The target is a cyclin from Halobacteriales.

Target sequence: MYRASDHRAAADALASIEAAAEDLDLDEETASRAADLYLSHRPDADRSKPAVIATSLYVAGRTTGETRSQQRVAEVCDVSRFTIQQRYRDMLAAAGFETPGW

Starting minibinder: PIELTPEQQAEVLELMRQHTIPLSERGGGLSPKQIEEFINFASARMEEGVDIREVVLDLIEFLEDSYPDEHEEIMRIREELREEVMAIAAQ

Predicted structure:
């Protein structure tokens, strides 16, 4: 259901995810998971794009067992680590993962 | 959900600060500025109505991320904060 411009925007984001995954030394499985998470949470506005990219990479690593720190992911993705902190639990829950209990 | 008054929220924020200082004094990890940045983040979350239990988990994840080799101490902090928060909320 993508227009050509939407497909290009998604392709740019997916390329960013692939590049960041390489910088984070993440396996192909985790990079693919991050891409899927991004597409499922695709932002309506470009200003949210880096936040969703970074959070997708963080959550993907958490779900595959290749955890990278929020600080490391934020540095690679050029966002604040609190951008990830603010979003990641909702993304985990939406992906069907149980969040840690109190 | 646990609801706290503004005064109780301030008390919890101070407890969070006090628990992180000993870790920061070991070197590495967090500077005093980064601790205050977290405290400001946590304060804003509580003002938005986020359950304090989620905010405590935010701190624990922040510490685990900042001090990956201090798991036992961080779990001790989690247990102490849980008890302290429940005591404050019961007032």

Every structure and every effect on binding here is a computed prediction, not a measurement.

Problem: Which direction does predicted binding move with D65W, in the binder's third helix?

Solution: Downward. A small acid becomes a bulky aromatic, but neither version docks convincingly, so no contact explains the drop. The starting sequence remains the working design.

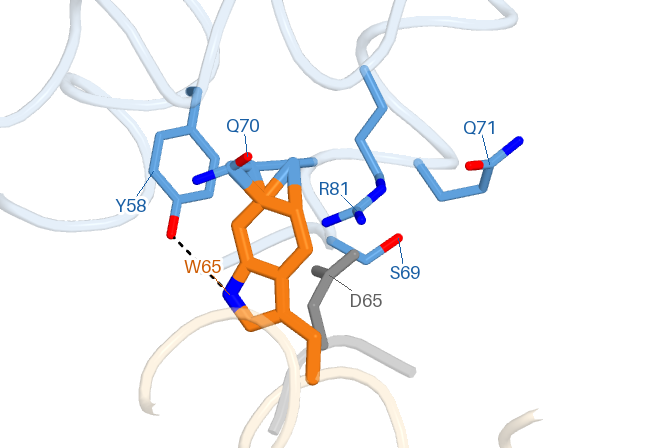
D65W is shown with target Y58, S69, Q70, Q71 and R81, with the old side chain gray, the new one orange and target residues blue. Each close-up shows one of several predicted models, with close polar atoms joined by dashes; the discussion ignores those that don't recur across predictions.

Problem: Does F62E, also in helix 3, compromise recognition of the target?

Solution: Yes, predicted recognition suffers, and F62 stays. Replacing a hydrophobic ring with a charge may cost packing, though neither version has a reliable pose to confirm this.

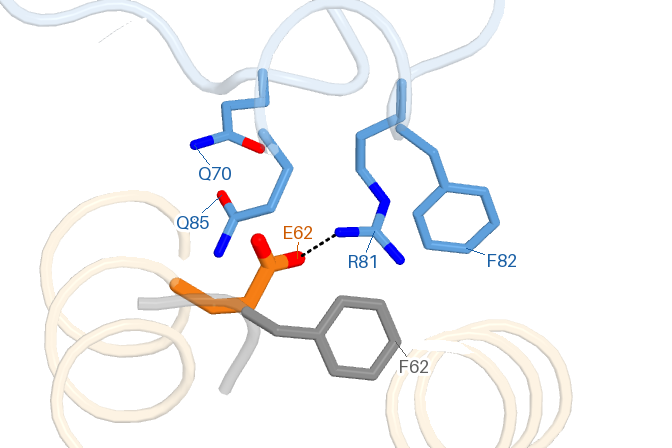
F62E is shown with target Q70, R81, F82 and Q85.

Problem: Quick check on A10E, in helix 1: gain, loss, or wash?

Solution: A predicted wash. Glutamate adds length and charge, yet the binder's placement stays uncertain, and the substitution is dropped.

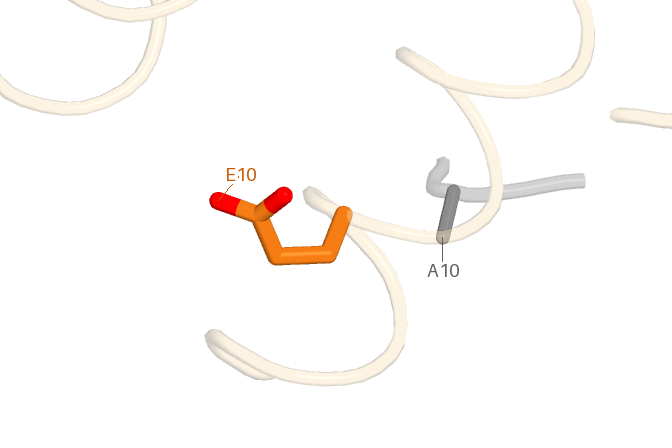
A10E is shown with no target residue near enough to draw.

Problem: How does R82W, in helix 4, affect predicted binding?

Solution: Neutral. Trading a flexible cation for a flat indole leaves the interface undefined, so arginine stays.

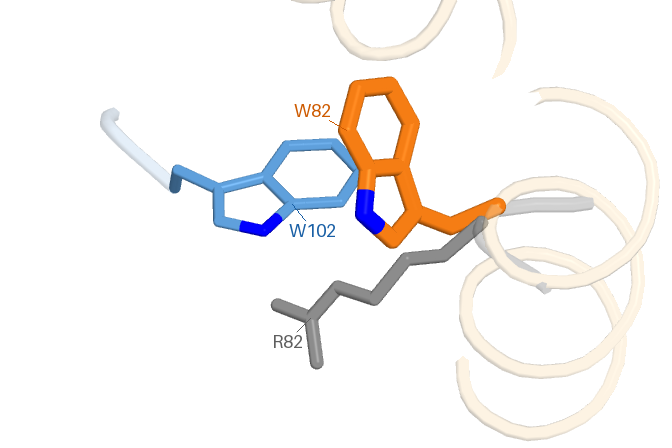
R82W is shown beside target W102, with the old binder laid onto the new pose.

Problem: Which way does modelled binding move with R45P, in helix 2?

Solution: Downward, so it is discarded. Proline lacks the backbone hydrogen that a helix uses and may disturb this one, but there are no trustworthy contacts to compare.

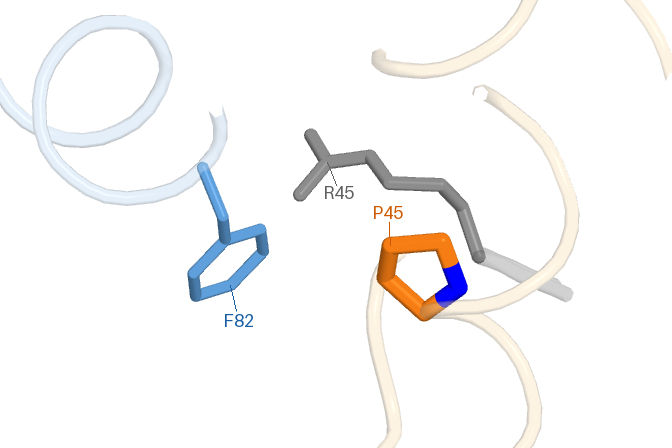
R45P is shown near target F82, with the old binder overlaid on the new pose.

Problem: Does L57P, in helix 3, compromise recognition?

Solution: No, predicted recognition is about the same, and leucine stays. With neither version securely docked, this says little about whether a formed interface would tolerate proline.

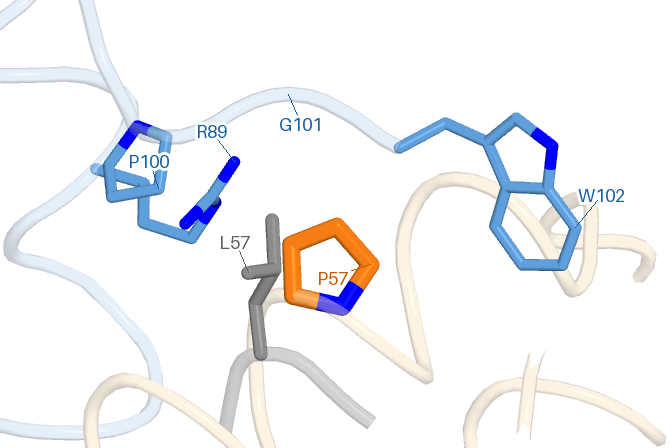
L57P is shown with target R89, P100, G101 and W102.

Problem: Is V85Y, in helix 4, a gain, a loss, or a wash?

Solution: A computed wash. A large phenol ring settles the binder on the target no better than the compact valine, which is retained.

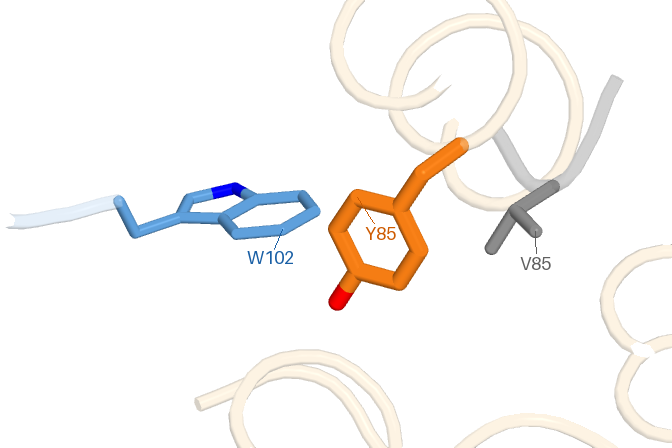
V85Y is shown beside target W102.

Problem: What is the predicted effect of R82L, in helix 4, on binding?

Solution: Negative, so arginine stays. Tryptophan also removes this charge without a clear penalty, so charge alone seems an insufficient reason, and the uncertain poses offer no other.

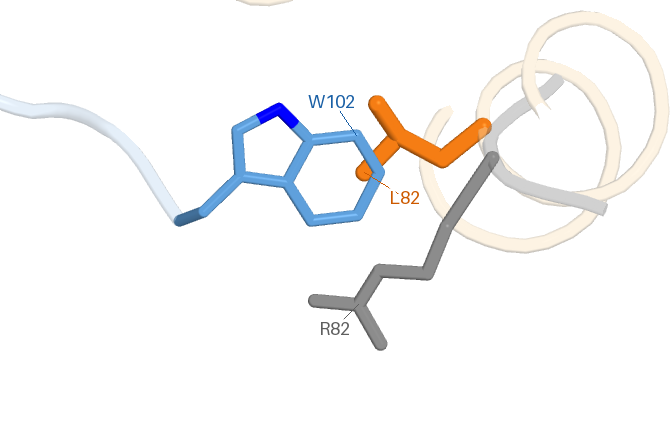
R82L is shown beside target W102.

Problem: Where does expected binding go with E61P, in helix 3?

Solution: Nowhere; it stays about flat, and the substitution is set aside. Proline removes an acid and can bend a helix, but there may be no settled interface to damage.

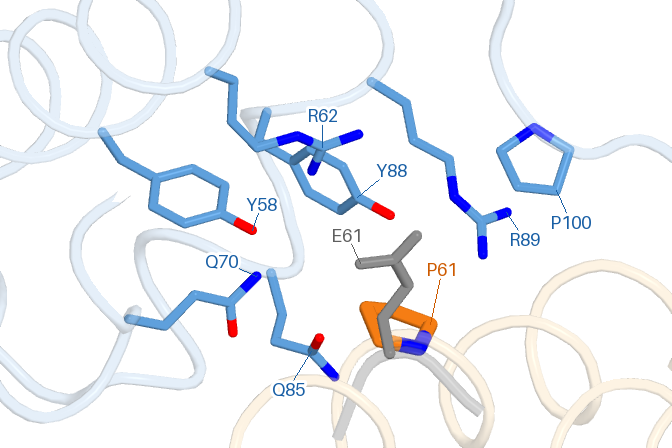
E61P is shown amid target residues including Q70, Q85, Y88 and R89.

Problem: Does F38I, in helix 2, compromise recognition?

Solution: No, predicted recognition improves greatly. The previously unplaced binder now takes a definite position, with its I38 resting against target F82. The smaller, branched side chain remains hydrophobic and perhaps leaves more room for the target's ring. F38I enters the working design.

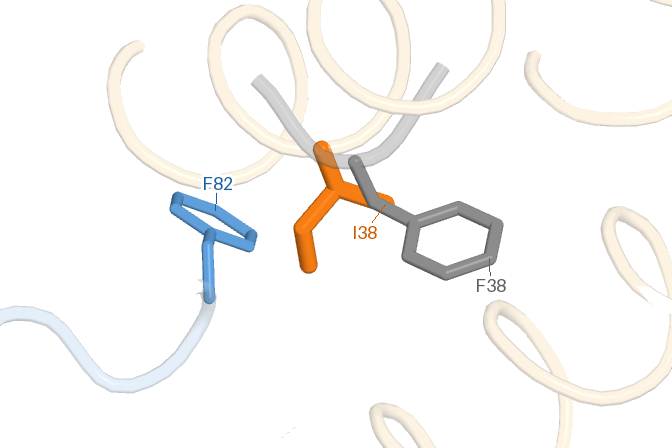
F38I is shown beside target F82.

Problem: Quick check on E61S, in helix 3: gain, loss, or wash?

Solution: A large predicted loss. Binder E61 hydrogen-bonds to target Q85 and Y88 and forms a salt bridge with target R89. Short, uncharged serine probably cannot sustain that network, and the docking becomes unreliable. The earlier E61P round presumably has no such network to lose. Glutamate stays.

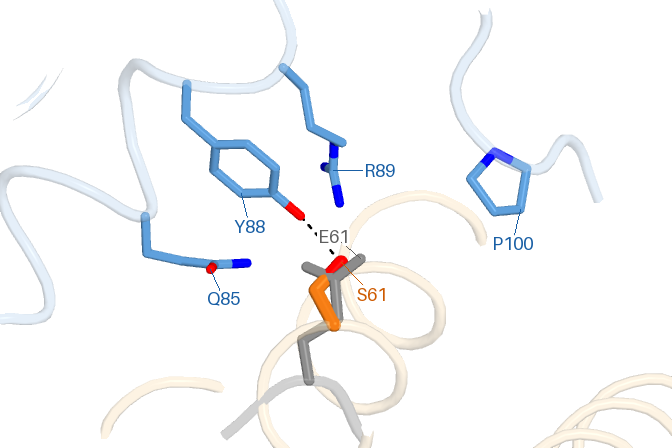
E61S is shown with target Q85, Y88, R89 and P100.

Problem: What is the effect of S66D, in helix 3, on modelled binding?

Solution: Positive, and strongly so. Binder S66 hydrogen-bonds to target R81, whereas aspartate makes a salt bridge with it. A negative charge on a similarly short side chain likely suits the nearby arginine. S66D joins F38I in the working design.

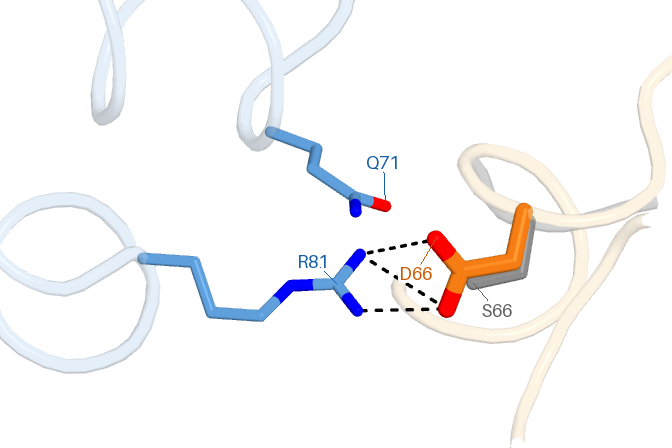
S66D is shown with target Q71 and R81.

Problem: Which direction does predicted binding move with D65E, next door in helix 3?

Solution: Upward. Both acids lie against target S69 and Q70, hydrogen-bond to the backbone of target Q70 and Q71, and pair with target R81. Elsewhere, binder R45 gains contact with target Q86. The local contacts do not explain the gain, though glutamate's extra reach may let the binder settle more comfortably while keeping the charge that tryptophan lacks. D65E is carried forward.

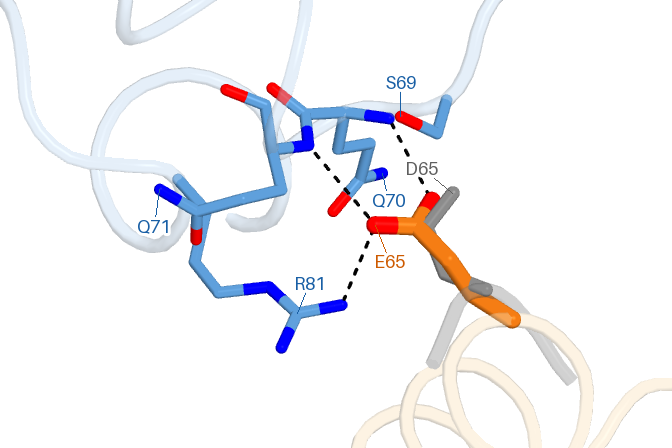
D65E is shown with target S69, Q70, Q71 and R81.

Problem: Does R82K, in helix 4, compromise recognition?

Solution: No, computed recognition is essentially unaffected. Lysine, like arginine, lies along target W102 and hydrogen-bonds to its backbone, so either long cation appears to serve. The working design keeps arginine.

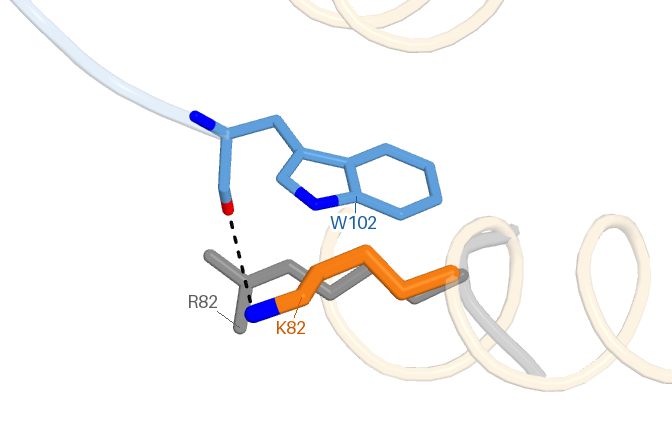
R82K is shown beside target W102.

Problem: Is D58F, in helix 3, a gain, a loss, or a wash?

Solution: A heavy predicted loss. Binder D58 touches and hydrogen-bonds to target Q85 while forming a salt bridge with target R89. With phenylalanine the binder loses its defined placement, plausibly because a bulky nonpolar ring replaces neither polar bond. Aspartate stays.

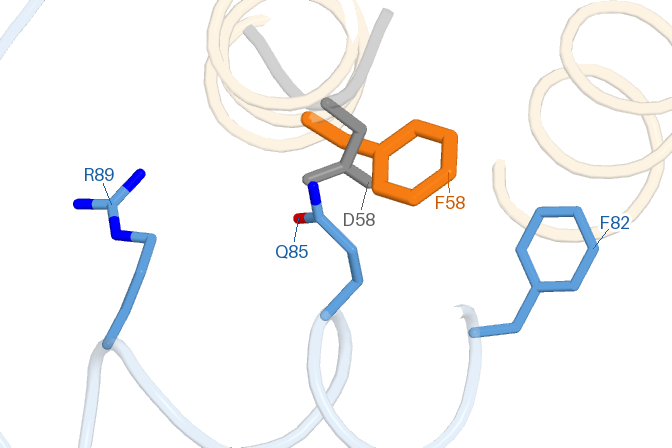
D58F is shown with target F82, Q85 and R89.

Problem: What does F41D, in helix 2, do to expected binding?

Solution: The effect is sharply negative. Binder F41 nestles against target F82, Q85 and Q86, whereas the aspartate version has no dependable pose. A small acid likely covers too little of this patch and is costly to bury. Phenylalanine stays.

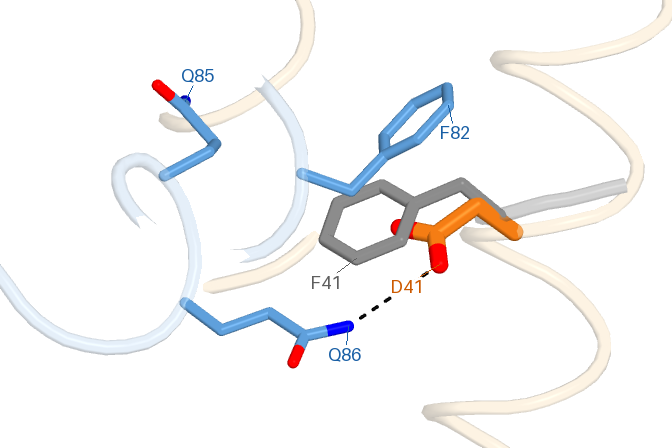
F41D is shown with target F82, Q85 and Q86.

Problem: Which way does predicted binding move with D58P, in helix 3?

Solution: Steeply downward, so it is rejected. Proline still touches target Q85 but gives up the hydrogen bond to it and the salt bridge with target R89. Target R89 also loses a backbone hydrogen bond with binder E54 and its salt bridge with binder E61, while binder L57 parts from target G101. Binder E61 gains a hydrogen bond to target Q70, which suggests a shifted helix. Both substitutions at position 58 remove the acid, a likely shared cause, and proline may add distortion.

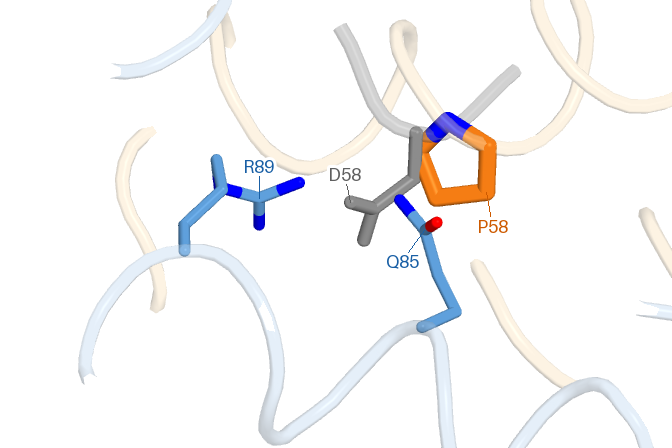
D58P is shown with target Q85 and R89.

The best design overall carries F38I, S66D and D65E, and is predicted to bind far better than the start, through a confidently modelled interface.

Final sequence: PIELTPEQQAEVLELMRQHTIPLSERGGGLSPKQIEEIINFASARMEEGVDIREVVLDLIEFLEEDYPDEHEEIMRIREELREEVMAIAAQ

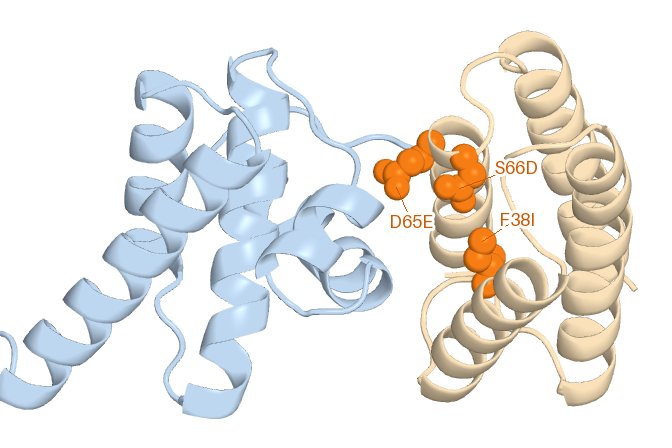
The final complex shows the target in pale blue and the binder in pale orange, with the F38I, D65E and S66D side chains as orange spheres.

The predictions favor a row of acids on binder helix 3 facing the target's arginines. Binder E54, D58 and E61 pair with target R89, and the latter two also hydrogen-bond to target Q85. Target R81 is best served, among the residues tried, by glutamate at binder position 65 and aspartate at 66.

Around target F82 they favor hydrophobic side chains of suitable size: isoleucine at binder position 38 and phenylalanine at 41, with binder F62 alongside. In the final model, binder R53, V56, L57, V85 and M86 surround target W102, while binder R78 and R82 bond to its backbone. Lysine serves about equally at 82, but no round tests the rest of this pocket once the binder is docked.

The predictions disfavor removing the acids at binder positions 58 and 61, placing an acid at 41, or restoring the larger ring at 38. On weaker evidence, from undocked designs, they also disfavor D65W, F62E, R45P and R82L. Helical prolines that look harmless before a binder docks should not be assumed safe afterward.